Side-chain changes in a nanobody directed at a Colletotrichum SnoaL-like protein

The target was a SnoaL-like domain-containing protein from Colletotrichum: MKLNISSISAGLAILASMPAQAATYCPPRPASPTEQRQIFQEFYQKLYVDINATQAMLDHAAEDYIQHNPYALSGRDNSIQALSFVTPETVKFNVTFSGIDGDLAFVYLRMDVAGTPRPNAVVDLFRFNGSCVQEHWDVMQERPDNATNPLDMW

The starting binder was a 122-residue nanobody: QVQLVESGGGSVQPGGSLRLSCVVSGYTSNIIIMGWFRQVPGKGLEWVSGIFVEVNSAYYADSVKGRFTISQDNAKNTVYLQMNSLKPEDTAMYYCAALGYDEDRGAFYNYWGKGTQVTVSS

Modelled complex:
Amino acid sequence: MKLNISSISAGLAILASMPAQAATYCPPRPASPTEQRQIFQEFYQKLYVDINATQAMLDHAAEDYIQHNPYALSGRDNSIQALSFVTPETVKFNVTFSGIDGDLAFVYLRMDVAGTPRPNAVVDLFRFNGSCVQEHWDVMQERPDNATNPLDMW
Amino acid sequence: QVQLVESGGGSVQPGGSLRLSCVVSGYTSNIIIMGWFRQVPGKGLEWVSGIFVEVNSAYYADSVKGRFTISQDNAKNTVYLQMNSLKPEDTAMYYCAALGYDEDRGAFYNYWGKGTQVTVSS
Repeated sequence: MKLNISSISAGLAILASMPAQAATYCPPRPASPTEQRQIFQEFYQKLYVDINATQAMLDHAAEDYIQHNPYALSGRDNSIQALSFVTPETVKFNVTFSGIDGDLAFVYLRMDVAGTPRPNAVVDLFRFNGSCVQEHWDVMQERPDNATNPLDMW
Repeated sequence: QVQLVESGGGSVQPGGSLRLSCVVSGYTSNIIIMGWFRQVPGKGLEWVSGIFVEVNSAYYADSVKGRFTISQDNAKNTVYLQMNSLKPEDTAMYYCAALGYDEDRGAFYNYWGKGTQVTVSS
């Protein structure tokens, strides 16, 4: 004789599979070279692909971020302010080279800013402190209308 | 030197309207974008809206599309933010900002006003 025990027991006791709170990478914690490359790829995605500079800086930059761009002050909040016009509507990035060697990440790119006459070649350098982006340098060079070299700078 | 002065903030009930103004003075010929940003105490700066000044093309954050309108009056060197259907979450300090580009230096500059408070209380 078959006993039919239908129990939808504990059918709603599924552990929540909600993602963990989005990681922030500062204050710094130890990170292996492999982890730093993964963290850099997340930072790269937010900044250069999504073109969401504010979120990139909030998630990845140290509060006491050291800035070497001559037109922006040090501090994460100051860099967020300086980057506030970097959005998908205003800026287009085309990255030619990127990488990370030791603590130092680099990105070489063409930047087009809507409303300006000529593109810029840009180099961004980022120093990691463990998991955290701690320090930034850049240089920019506008492509002149009358360039001697017919090759693109990118 | 570019200066930005906001006005038009205040208190309003939910569903109400306000118009913010930003008067721009100084060397304005290098300005390419005017924008509005807002900040709630304890939170980061949030972009709200922008306008490309030469082509008069406006763009908006998703949170304000359909409720806010940015416009400019070049004769008055003034940018406006018309805010309709205001919600309690629109409560913030609102900042006018400008992006400038100096061709001679090959450099970008940001200019900021001191802000005007908008309070939407139920």

Residues are numbered sequentially along each chain, without antibody numbering conventions. All structures and binding effects here were computed and would need confirmation by experiment.

The site comprised helical Gln81 and Ala82, strand residues Met111, Val113 and Glu142, and loop residues including Tyr71, Phe85, Thr90 and Thr116. The nanobody met it through all three CDR loops and part of its framework. Each trial modified the best design so far, called the reference.

1. With I32L/Y109L, the binder's predicted hold on the target tightened. In CDR1, Ile32 had only grazed the target, whereas Leu32 packed against its Thr116. In CDR3, Leu109 replaced tyrosine against target Tyr71. As the pose shifted, binder Arg105 reached Tyr71 and Phe108 reached Met140, although Tyr101 left Thr116. Better nonpolar packing may explain the gain. Both changes entered the reference.

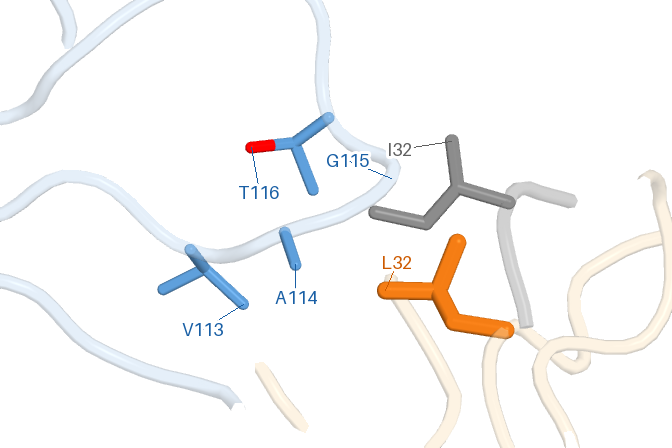
I32L beside target Val113, Ala114, Gly115 and Thr116, with the old side chain gray, the new one orange and target residues blue. Here and below, any dashes link polar atoms that lie close in one sampled model; only those that persist from model to model count as bonds in the text.

2. Carrying G35N/F108R, the binder formed a far weaker predicted interaction than the reference, and could not be placed reliably. Its CDR3 Phe108 had covered target Met111, Val113, Thr116 and Met140, a largely nonpolar patch probably ill suited to charged arginine. Its CDR1 Gly35 had lain at the edge of target Phe85. Either change could have been responsible.

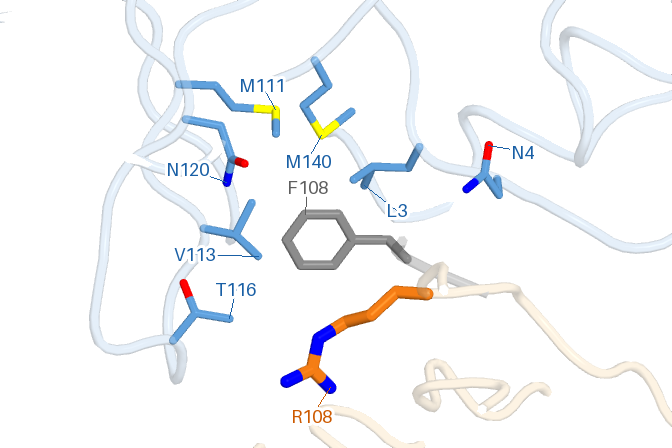
F108R, overlaid on the earlier pose, near target Met111, Val113, Thr116 and Met140.

3. The E54D/G100V variant was a stronger predicted binder than the reference. Neither position 54 in CDR2 nor position 100 in CDR3 touched the target consistently, before or after, so contacts did not explain the gain. Valine may have restricted the loop's flexibility. The pair was carried forward.

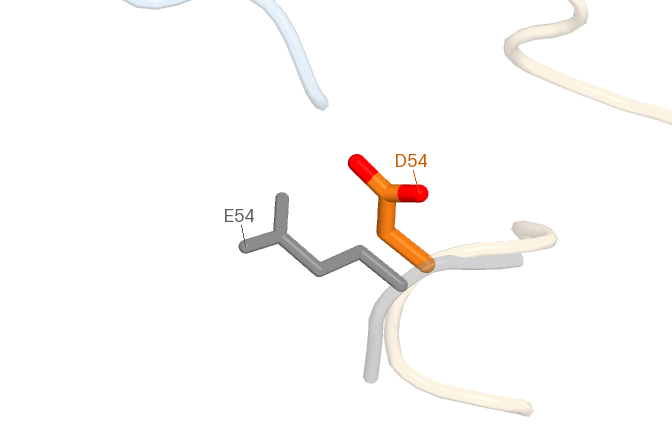
E54D, with no target residue close enough to be drawn.

4. When L32F/N110Q was present, the modelled hold loosened. Binder Phe32 added a contact with target Gly115, and Gln110 in CDR3 preserved asparagine's hydrogen bonding to the backbone of Gln81 and Ala82. However, binder Ile33 lost Thr90, and Phe108 lost both methionines. The larger side chains may have displaced the binder from more valuable packing.

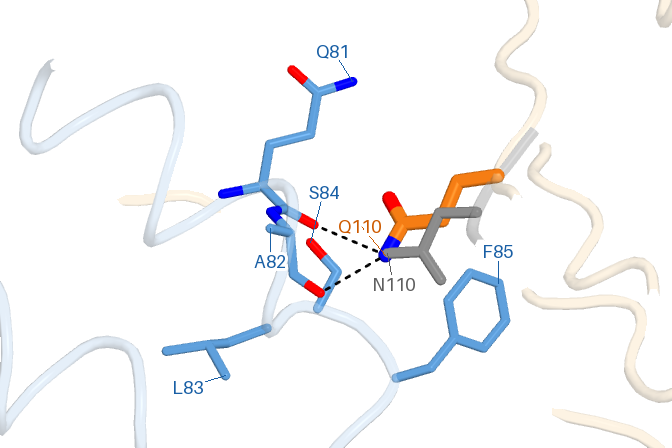
N110Q beside target Gln81, Ala82 and Phe85.

5. With Y27V/F108L, predicted binding weakened sharply. Position 27 in CDR1 made no lasting contact in either form. Binder Leu108 retained only Val113 of the patch that phenylalanine had covered, and Leu32 slipped off target Thr116. Nonpolar character alone was apparently insufficient at 108, although Y27V may have contributed indirectly.

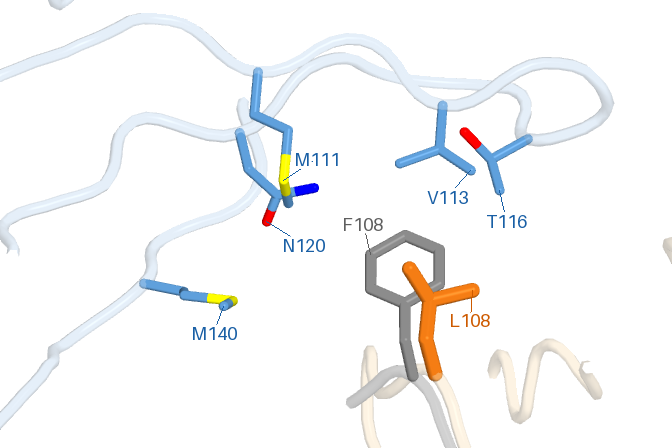
F108L near target Met111, Val113, Thr116 and Met140.

6. Carrying Y27H/F108A, the binder formed a much weaker computed interaction than the reference. Its His27 stayed clear of the target, while Ala108 scarcely reached Val113 and Ala107 lost target Tyr71. New contacts with target Glu89, Gly115 and Pro117 did not compensate, probably because a methyl group left the nonpolar patch uncovered.

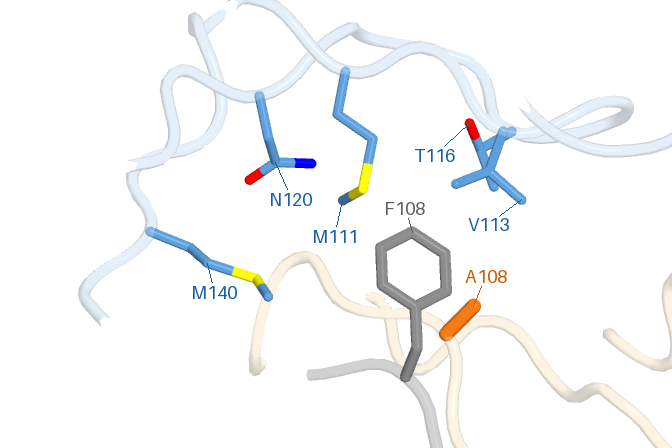
F108A near target Met111, Val113, Thr116 and Met140.

7. The I33K variant was predicted to bind far more weakly than the reference. In CDR1, Ile33 had packed against target Phe85 and Thr90; with lysine, no dependable pose emerged. This lone change suggested that the aromatic ring and threonine methyl group were poor surroundings for a charge.

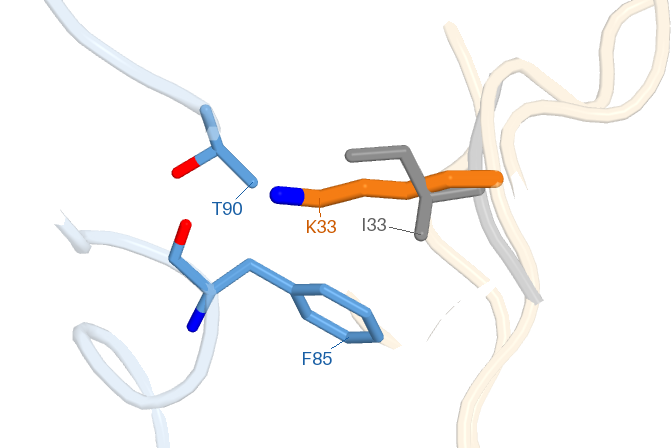
I33K, overlaid on the earlier pose, beside target Phe85 and Thr90.

8. Once L99P/Y101K was introduced, the expected hold loosened greatly and the binding pose became uncertain. In CDR3, Leu99 had packed against target Phe85, and Tyr101 had hydrogen-bonded to Glu142. Proline may have distorted the loop, and any attraction between lysine and glutamate did not rescue the pair.

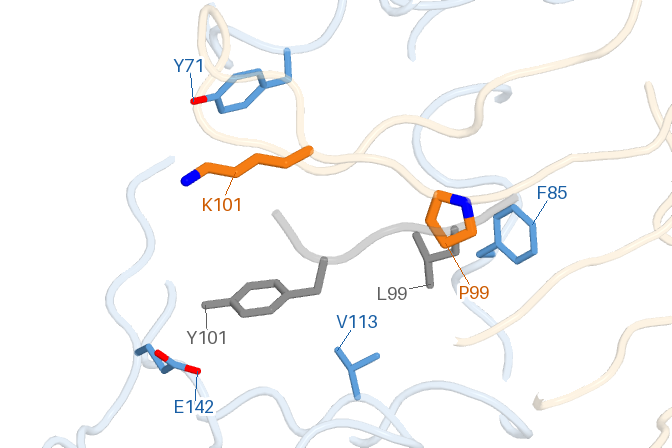
L99P/Y101K, overlaid on the earlier pose, near target Tyr71, Phe85, Val113 and Glu142.

9. With F52I, the predicted hold tightened. In CDR2, Phe52 had touched target Thr90 and Ala114, whereas Ile52 kept only Ala114. A lost contact thus accompanied a gain, perhaps because the smaller side chain let the binder settle more comfortably against these loops. This variant became the reference.

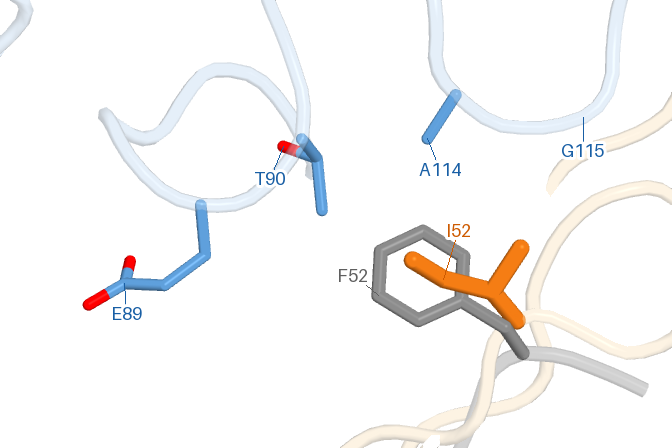
F52I near target Glu89, Thr90, Ala114 and Gly115.

10. Carrying Y59E/F108H, the binder formed a far weaker modelled interaction than the reference. In CDR2, Tyr59 had rested on target Glu89 and Thr90; glutamate lost Thr90 and placed a negative charge beside Glu89. The smaller, more polar His108 ring kept target Val113 and Thr116 but lost the methionines. Repulsion and poorer packing were both plausible causes.

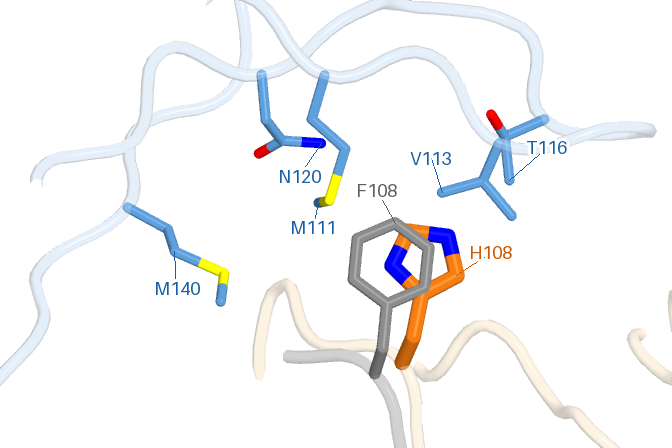
F108H near target Met111, Val113, Thr116 and Met140.

11. The G106D/L109N variant was a much weaker predicted binder than the reference. In CDR3, Asp106 gained a hydrogen bond to the backbone of target Glu142, where glycine had made no lasting contact, but Asn109 largely withdrew from Tyr71. Lost nonpolar packing, or an added acid near glutamate, may have outweighed the bond.

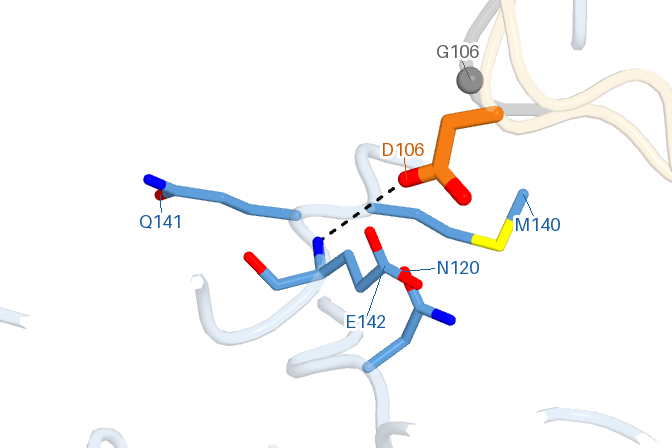
G106D near target Asn120, Met140, Gln141 and Glu142.

12. When Y59I/F108W was present, the computed hold loosened greatly. Binder Trp108 touched the same residues as phenylalanine, and the shifted pose formed a salt bridge from binder Glu103 to target Arg118. Binder Ile59 kept Glu89 but lost Thr90. That loss or tryptophan's bulk may have mattered, but the contacts did not clearly explain so large a decline.

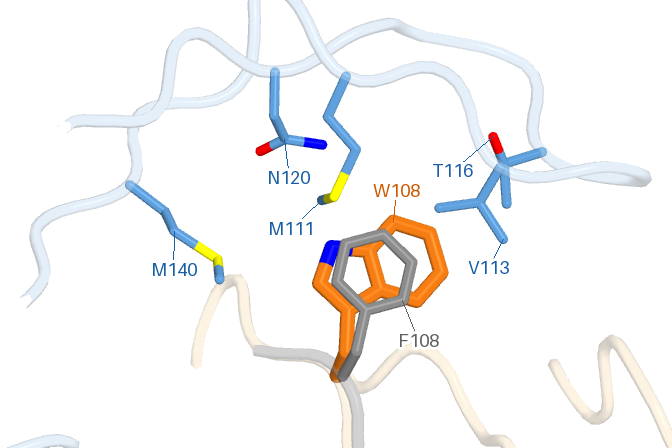
F108W near target Met111, Val113, Thr116 and Met140.

13. With L32R/I33H, predicted binding fell steeply, leaving no trustworthy pose. The changes replaced the aliphatic CDR1 side chains lying against target Thr116, Phe85 and Thr90 with charged or polar ones. Together with I33K, this suggested a preference for nonpolar packing here.

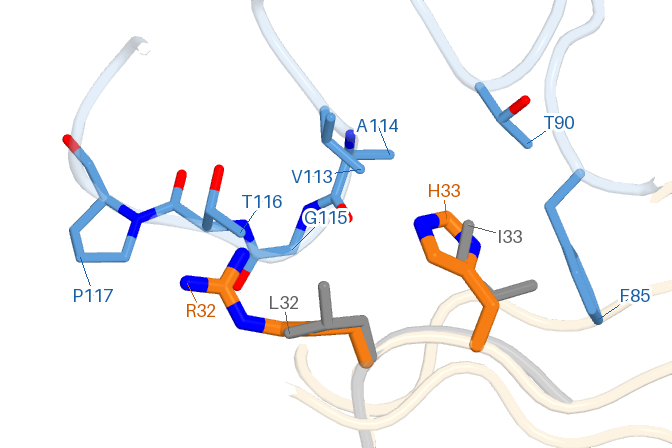
L32R/I33H, overlaid on the earlier pose, near target Phe85, Thr90 and Thr116.

14. Carrying R105A, the binder formed a predicted interaction that roughly matched that of the reference. Alanine at this CDR3 position still packed against target Tyr71, so arginine's length and charge appeared dispensable. The reference was retained.

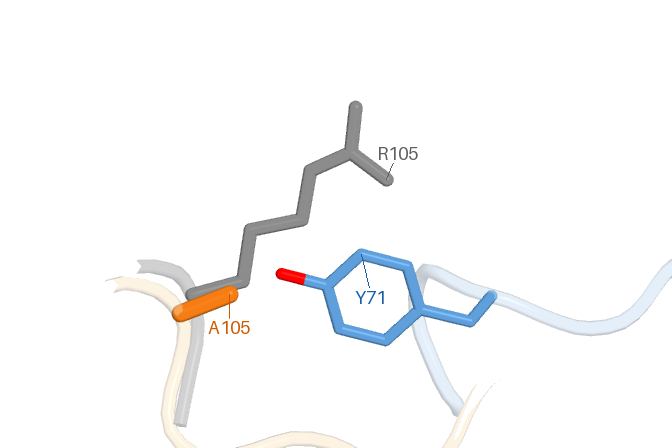
R105A beside target Tyr71.

15. The G35N variant was a far weaker predicted binder than the reference. Like glycine, binder Asn35 only brushed target Phe85, but Ile33 and framework Phe37 both lost that ring, and Tyr59 lost Thr90. The added side chain probably disturbed its neighbors' packing. This change could by itself have accounted for the decline in trial 2.

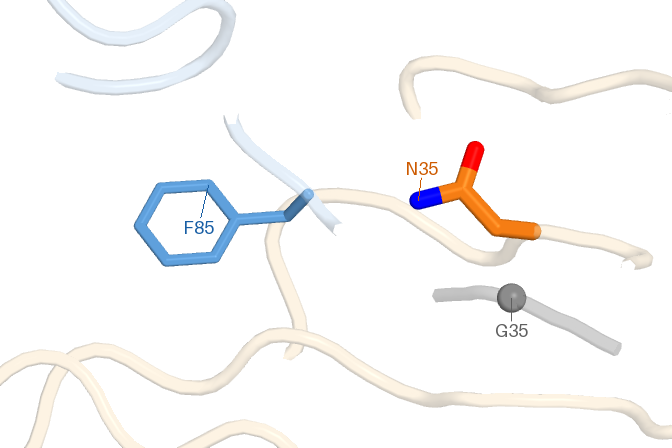
G35N beside target Phe85.

16. Once I33V/F108L was introduced, the expected hold loosened substantially. Binder Val33 preserved the contacts with target Phe85 and Thr90, while Leu108 again reached only Val113. The resemblance to trial 5 pointed toward the missing aromatic ring, although F108L was never tested alone.

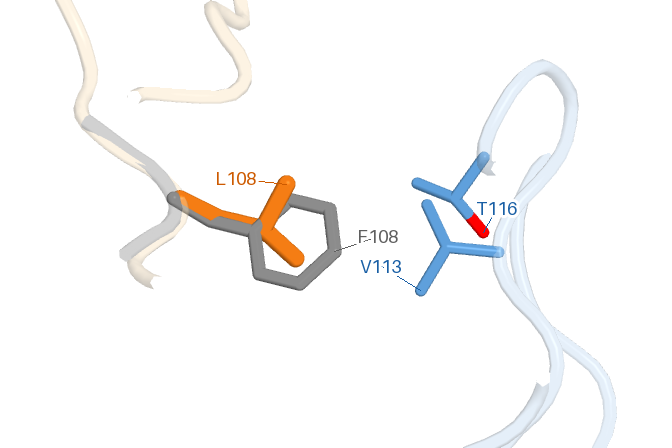
F108L near target Val113 and Thr116, with the old binder overlaid on the new pose.

17. With A107S, the predicted hold was essentially unchanged. Serine in CDR3 packed against target Tyr71 as alanine had, its hydroxyl apparently bringing neither benefit nor penalty. The change was not carried forward.

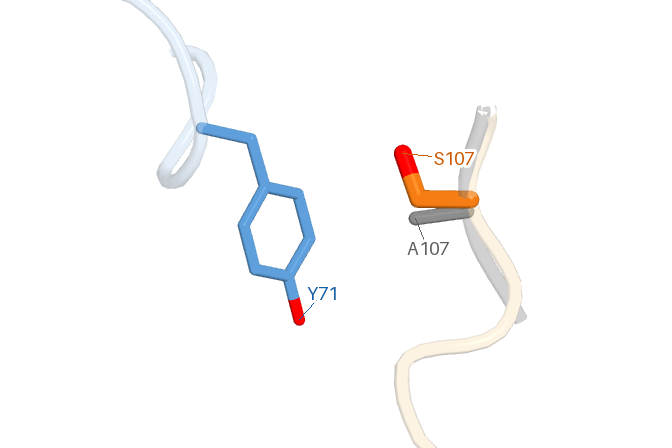
A107S beside target Tyr71.

The best design came from trial 9 and combined I32L, F52I, E54D, G100V and Y109L. Its interface was modelled confidently, and its predicted binding far exceeded that of the starting nanobody.

Its sequence was: QVQLVESGGGSVQPGGSLRLSCVVSGYTSNILIMGWFRQVPGKGLEWVSGIIVDVNSAYYADSVKGRFTISQDNAKNTVYLQMNSLKPEDTAMYYCAALVYDEDRGAFLNYWGKGTQVTVSS

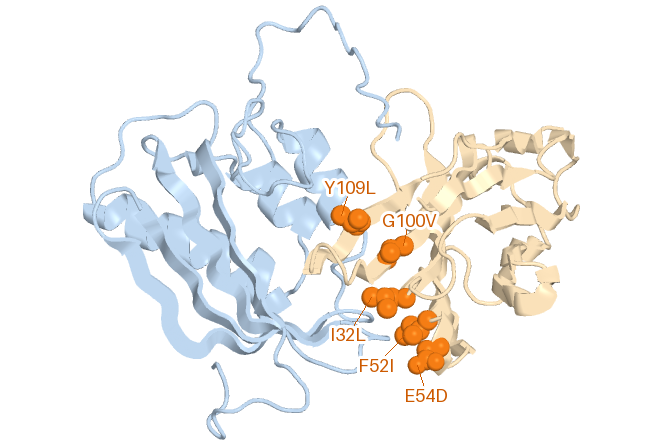
The final complex, with the target pale blue, the binder pale orange and side chains differing from the start as orange spheres.

The predictions favored nonpolar packing at three places on this target. Its Phe85 was surrounded by binder Ile33, Phe37, Ala97 and Leu99, with glycine preferred to asparagine at 35. Its Met111, Val113, Thr116 and Met140 patch was best served by binder Phe108, although every replacement there accompanied another change. Its Tyr71 suited binder Leu109 and tolerated small side chains at 105 and 107.

Around these, the favored design placed Leu32 on target Thr116, the compact Ile52 on Ala114, and Tyr59 across Glu89 and Thr90. It retained hydrogen bonds from binder Tyr101 to Glu142 and from Asn110 to the helix backbone, and included Asp54 and Val100 without steady contacts. The predictions argued against charge at binder position 33, crowding near target Phe85 and, more tentatively, an acid facing Glu89 or polar replacements at 108 and 109.